Side-chain changes in a nanobody designed against a Bradyrhizobium RelE/ParE family toxin

The starting design was a 124-residue nanobody (VHH) that sat with its CDR2 and CDR3 loops against a helix and a neighbouring strand of the target, a type II toxin-antitoxin system RelE/ParE family toxin from Bradyrhizobium. All structures and outcomes described here were predicted by computation, and none was checked by experiment.

Target sequence: MHAPHVVPQFRDALRAALIRIAEHPRQFPAAYKDTRRAMLRRFPYIVVFRELQDAVYVIAVFHTSRDPLV

Starting design: QVKLEESGGGSVQTGGSLRLTCAASGRTDGVNIMGWFRQAPGKEREFVSGINLIFDFTGYADSVKGRFTISRDNAKNTVDLQMNSLKPEDTAIYYCAAGTGLIPSRGAGGYDYWGQGTQVTVSS

Structure prediction before any mutation:
């Protein structure tokens, strides 16, 4: 993924979310089936991810108004 | 389509240092994460350290925090593991791994490509 024009504050918020997911994936609430969701700080975006045998997979990053579970 | 080659392994006494290097070649434009795993005789392969190459963050197993440092060299497509204050418990075959996901996962399943491994032996 290339993000040469990503607003620095958004990039920092996404990076922080990925770090938290990597360190403590099970602290995030479970959602549909075996997915979990992490909210970005100060931005209305979520990271949807899945853990399988200690491997963590990011499925999507999208605006909360497009959350298929709402 | 990604080849990983480890180097820098060897024998060292307790308290010593080694630097491992993983060189990635082939179709590396999709590689987003890289990591180091190790396997001691009679044990399962375990996560040591990982790095996200897109957002530049790292992770470490608790057993190596403060002693090992993972870093990358974008110009040479390499990832290094600097291992300081080595202990006999660090003796293992060290494997480089690479993947296309965004999380340098502690689980081996998160990585799609693996090196052949390099032996690290720490004597007392």
């Amino acid at each position: 993924m290339h993000a040469p024009h990503v607003v620095p504050q958004f990039r920092d918020a996404l990076r922080a979310a990925l770090i938290r997911i990597a360190e403590h994936p099970r602290q995030f609430p479970a959602a549909y089936k075996d997915t979990r969701r992490a909210m970005l700080r100060r931005f209305p975006y979520i990271v949807v991810f899945r853990e399988l045998q200690d491997a963590v997979y990011v499925i999507a990053v999208f605006h909360t108004s497009r959350d298929p579970l709402v | 389509q990604v080849k990983l080659e480890e180097s820098g392994g060897g024998s060292v006494q307790t308290g010593g240092s080694l630097r491992l290097t993983c060189a990635a070649s082939g179709r590396t434009d999709g590689v987003n994460i890289m990591g180091w795993f190790r396997q001691a005789p009679g044990k399962e392969r375990e996560f040591v350290s990982g790095i996200n190459l897109i957002f530049d963050f790292t992770g470490y197993a608790d057993s190596v925090k403060g002693r090992f440092t993972i870093s990358r060299d974008n110009a040479k497509n390499t990832v290094d593991l600097q291992m300081n204050s080595l202990k006999p418990e660090d003796t293992a075959i060290y494997y480089c791994a690479a993947g296309t996901g965004l999380i340098p996962s502690r689980g081996a399943g998160g990585y799609d490509y693996w090196g052949q491994g390099t032996q690290v032996t720490v004597s007392s």

Residues were numbered sequentially along each chain, rather than by an antibody scheme. In CDR2, binder F55 and F57 covered the target helix from R11 to I19. In CDR3, binder I103 bridged the helix and strand, while binder S105, G107 and G109 hydrogen-bonded along the target segment from D54 to Y57. Each variant was made from the running best, initially the starting design, and compared with it.

Variant 1. F55W and G107F were made together. Binder F55 had rested against target R11, L14, R15 and L18, and binder G107 had shared a backbone-to-backbone hydrogen bond with target D54. With these changes, the binder was predicted to bind the target much less tightly, and neither was kept. No reliable pose emerged. Either larger side chain may have crowded the interface, but their effects could not be separated.

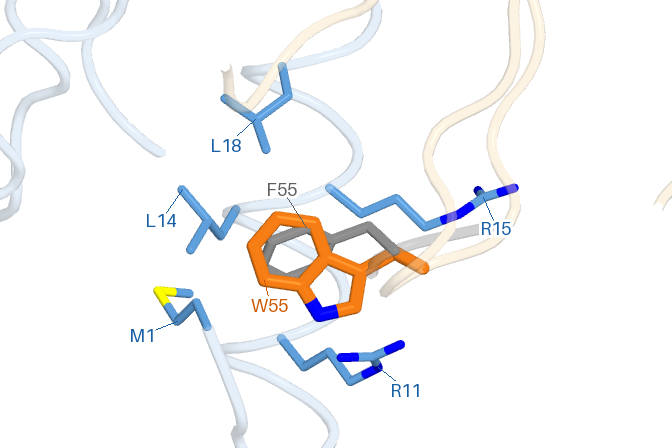
F55W laid onto the earlier design's pose, with the old side chain in gray, the new one in orange, and target M1, R11, L14, R15 and L18 in blue. Each close-up shows one of several predicted models, with close polar atoms joined by dashes; only those that persist from model to model count as bonds in the text.

Variant 2. I54V shortened a CDR2 residue whose backbone had hydrogen-bonded to target R11. Following this change, the binder was expected to bind far more weakly, so isoleucine stayed. The variant could not be placed on the target with confidence. A backbone contact did not explain such sensitivity to the loss of one carbon.

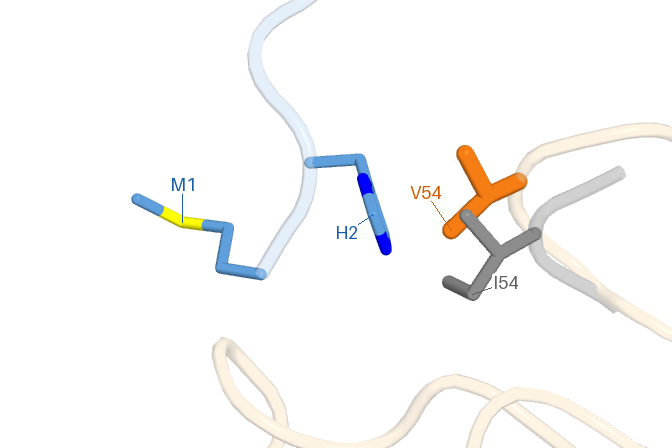
I54V, shown with target M1 and H2.

Variant 3. I54L and F55G altered adjacent binder residues, the first previously hydrogen-bonded to target R11 and the second spread over the target helix. Predicted binding with this pair worsened sharply, and it was dropped. The binding mode became uncertain. Removing the ring that covered target L14 and L18 was a plausible cause, although I54L may also have contributed.

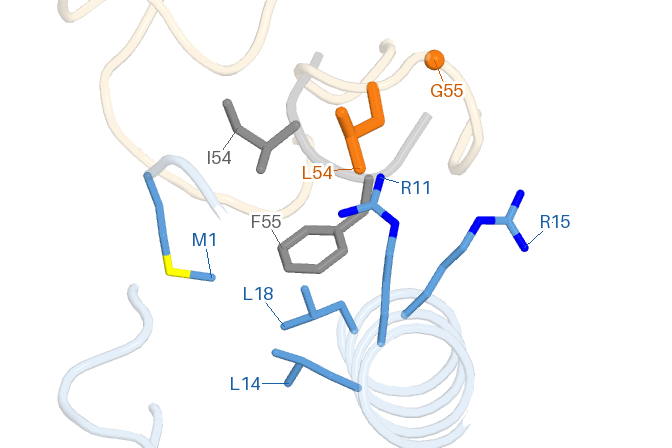
F55G and I54L laid onto the earlier design's pose, with target M1, R11, L14, R15 and L18.

Variant 4. G107Q added a polar side chain where the binder's backbone had paired with that of target D54. With G107Q, the modelled binder appeared to bind much less tightly, and glycine was retained. No dependable contacts could be assigned. Glycine permits backbone angles that other residues disfavor, and CDR3 may have needed that freedom to meet the target loop.

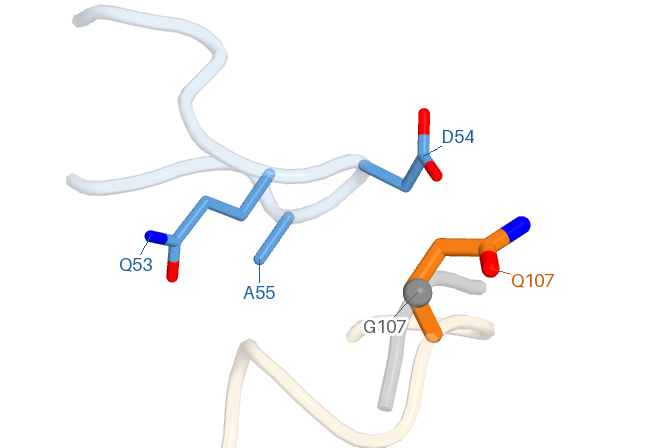
G107Q, shown with target Q53, D54 and A55.

Variant 5. I103L was combined with S105V. Binder I103 had nestled among target L18, I21, A22, V56 and V58, while binder S105 had touched target A55 and hydrogen-bonded to the backbone of target V56. Following these changes, computed binding was far weaker, and both were discarded. The model found no convincing arrangement. Leucine's different branching may have suited the hydrophobic patch poorly, or the bulkier valine may have crowded the strand; neither change was tried alone.

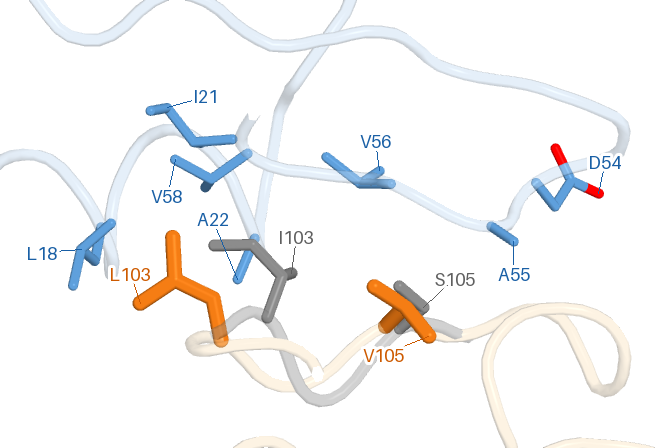
I103L and S105V laid onto the earlier design's pose, with target L18, I21, A22, A55, V56 and V58.

Variant 6. I54W and G107L enlarged binder residues whose backbones had hydrogen-bonded to target R11 and D54, respectively. Binding with these changes was predicted to worsen greatly, leaving the running best unchanged. The complex was poorly defined. Losing binder G107 could have been enough, judging from G107Q, but the tryptophan's part remained unknown.

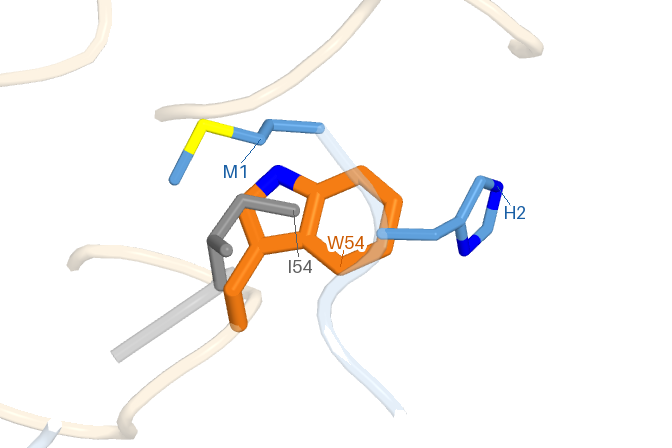
I54W laid onto the earlier design's pose, with target M1 and H2.

Variant 7. G110S changed a CDR3 glycine that had only grazed target A55 and Y57. With G110S, the binder was predicted to hold the target much less tightly, and the change was not kept. No trustworthy pose was obtained. Such marginal contacts did not account for the loss, which may instead have reflected an altered loop shape.

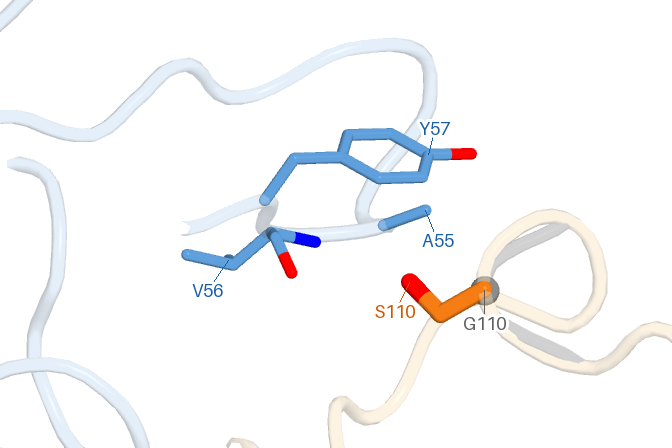
G110S laid onto the earlier design's pose, with target A55, V56 and Y57.

Variant 8. F55H put a smaller, more polar ring where the binder's phenylalanine had lain on target R11, L14, R15 and L18. Following F55H, the binder bound far more weakly in the prediction, so phenylalanine stayed. Its position on the target was unresolved. Histidine was probably a poorer partner for the target's leucines and the aliphatic stems of its arginines.

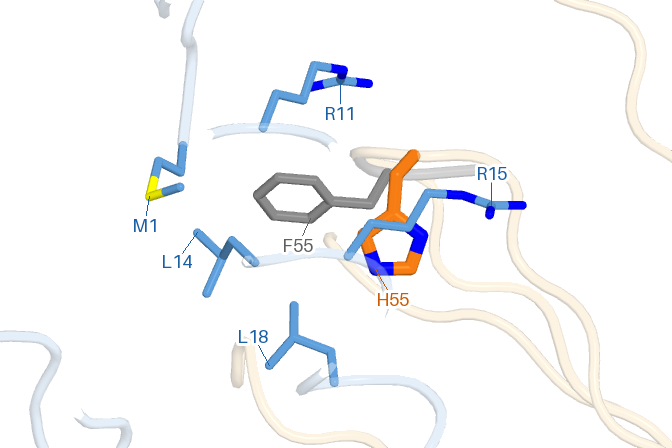
F55H laid onto the earlier design's pose, with target M1, R11, L14, R15 and L18.

Variant 9. L102R replaced a CDR3 leucine that had leaned on target V58. Modelled binding with L102R worsened markedly, and leucine was retained. The new contacts could not be established. A long, charged side chain was presumably ill suited to the nonpolar surface of a valine.

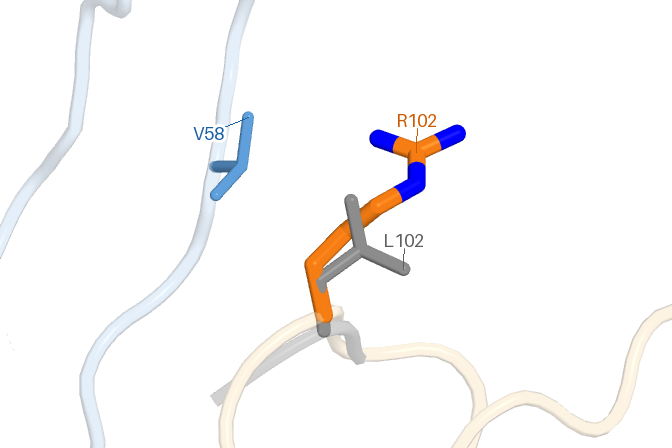
L102R, shown with target V58.

Variant 10. A108P and G109A were made together in CDR3. Binder A108 had made no lasting target contact, and the backbone of binder G109 had hydrogen-bonded to target Y57. With these changes, the binder was predicted to bind more tightly, and this variant became the running best. Binder P108 likewise lacked a steady contact, and A109 kept the bond to target Y57. Both changes restrict backbone motion and may have steadied the loop in its bound shape, although neither could be credited individually.

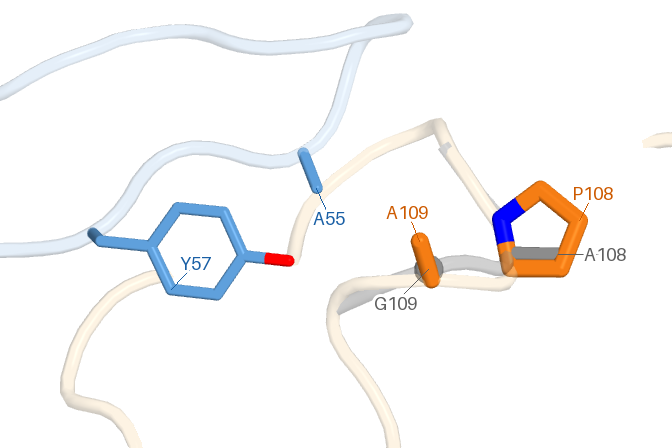
G109A and A108P, shown with target A55 and Y57.

Variant 11. G30S changed a CDR1 residue that had no persistent contact with the target. Following G30S, the binder was expected to bind much more weakly, and variant 10 remained the running best. The model no longer settled on a pose. Direct contacts offered no explanation, though an effect on CDR1 conformation was possible.

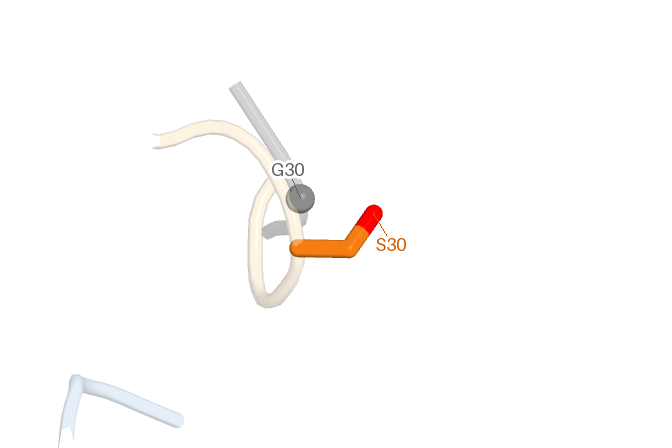
G30S, with no target residue close enough to be drawn.

Variant 12. T58A trimmed a CDR2 residue that lay next to binder F57 but had not consistently touched the target. Predicted binding with T58A improved, and the change joined A108P and G109A in the running best. The alanine made no steady target contact either. Any benefit was therefore probably indirect, perhaps through the positioning of CDR2.

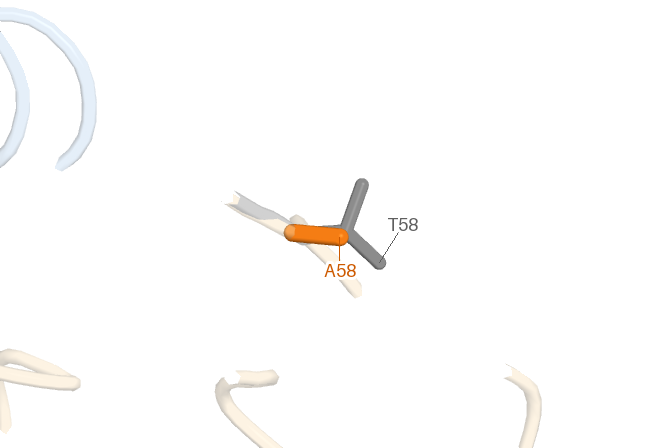
T58A, with no target residue near enough to be shown.

Variant 13. F55I and S105I replaced the binder's ring on target R11, L14, R15 and L18 and its serine hydrogen-bonded to target V56. With this pair, the modelled binder appeared to bind far less tightly, and variant 12 stayed the running best. No reliable interface could be described. Isoleucine offers neither a flat aromatic face nor a compact hydroxyl, so either site may have suffered.

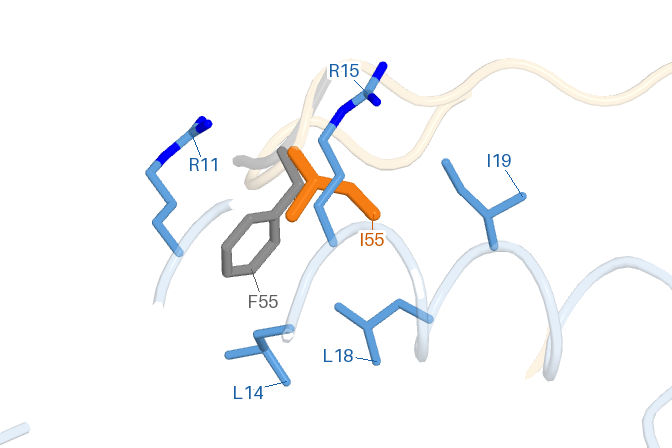
F55I laid onto the earlier design's pose, with target R11, L14, R15, L18 and I19.

Variant 14. F55V was paired with G110R. Binder F55 had covered the target helix, whereas binder G110 had lightly brushed target A55 and Y57. Following these changes, predicted binding was much weaker, and neither was carried forward. The binder's placement was uncertain. Reduced coverage of the helix and distortion of CDR3 were both plausible, since each position had been sensitive when changed alone.

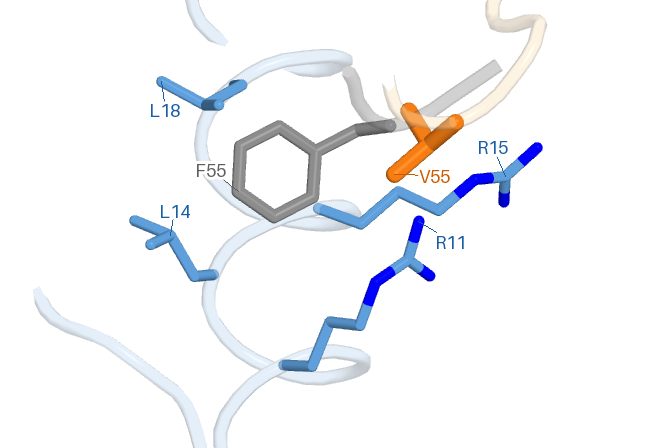
F55V laid onto the earlier design's pose, with target R11, L14, R15 and L18.

Variant 15. G107D introduced an acidic side chain at the binder glycine paired with the backbone of target D54. Computed binding with G107D worsened greatly, and the change was discarded. No well-defined complex resulted. Repulsion from target D54 may have contributed, but the similar result with neutral glutamine pointed to the loss of glycine itself.

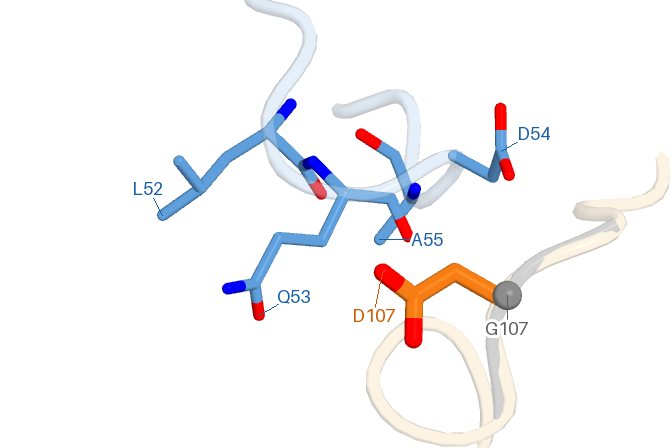
G107D laid onto the earlier design's pose, with target L52, Q53, D54 and A55.

Variant 16. S105D replaced the binder serine that had touched target A55 and hydrogen-bonded to the backbone of target V56. With S105D, the binder was predicted to bind much less tightly, so serine stayed. Binder D105 preserved that hydrogen bond and lay against target A55 and V56. However, a backbone-to-backbone hydrogen bond between binder R106 and target D54, present in the running best, disappeared. Like the valine and isoleucine tried here, aspartate is larger than serine, and it may have displaced the adjoining loop, with its charge perhaps adding to the cost.

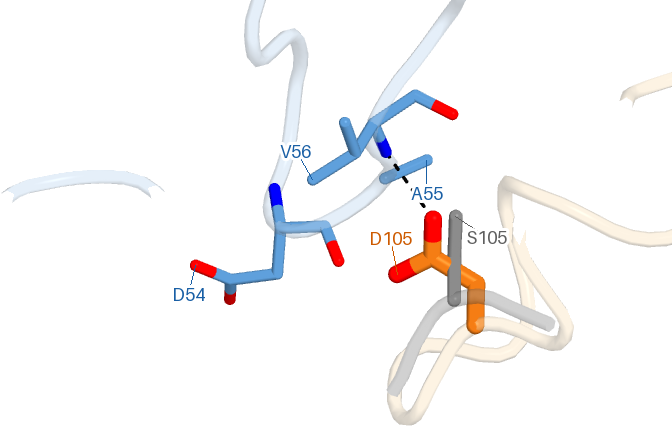
S105D, shown with target D54, A55 and V56.

Variant 17. G107K placed a basic side chain where the binder glycine had hydrogen-bonded to the backbone of target D54. Following G107K, the binder was expected to bind far more weakly, and the change was not kept. Binder K107 rested against target D54 and A55 but lacked the glycine's hydrogen bond. The bonds from binder S105 to target V56 and from binder R106 to target D54 were also lost. Since neutral, acidic and basic replacements had all fared poorly, close backbone pairing probably mattered more here than complementary charge.

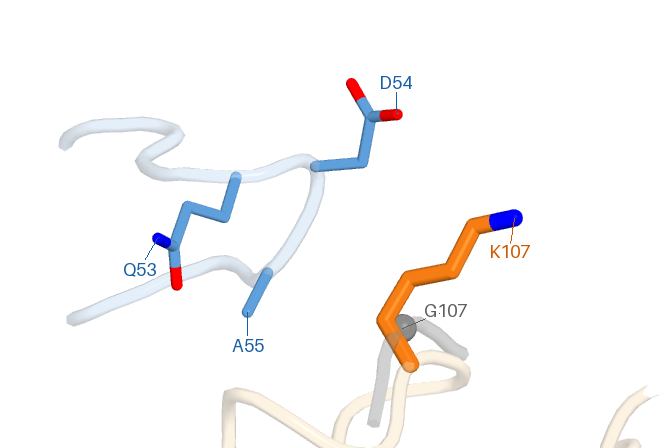
G107K, shown with target Q53, D54 and A55.

The best design overall was variant 12, carrying T58A, A108P and G109A. It was predicted to bind much better than the starting design, although its interface was modelled with only moderate confidence.

Final design: QVKLEESGGGSVQTGGSLRLTCAASGRTDGVNIMGWFRQAPGKEREFVSGINLIFDFAGYADSVKGRFTISRDNAKNTVDLQMNSLKPEDTAIYYCAAGTGLIPSRGPAGYDYWGQGTQVTVSS

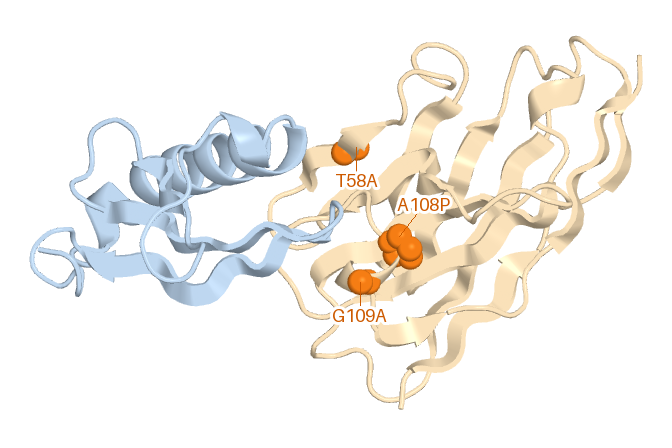
The whole final complex, with the target in pale blue, the binder in pale orange and the side chains that differ from the starting design as orange spheres.

Taken together, the predictions favored a binder that covered the target's hydrophobic helix and strand surface while hydrogen-bonding closely along target D54 to Y57. In CDR2, this meant phenylalanine at binder position 55 over target L14 and L18, isoleucine at 54, and backbone hydrogen bonds from binder residues 54 to 56 to target R11 and R15. Binder F57 extended the aromatic cover to target I19 but was never varied. In CDR3, aliphatic L102 and I103 supplied the nonpolar contacts, while the small, polar S105, the backbones of R106 and A109, and glycine at 107 supplied the hydrogen bonds.

The predictions also favored the P108 and A109 pair and alanine at binder position 58, none of which gained a target contact of its own. They disfavored a polar ring at binder position 55, shortening I54, arginine at 102, a larger or acidic residue at 105, and every replacement tried for binder G30, G107 or G110.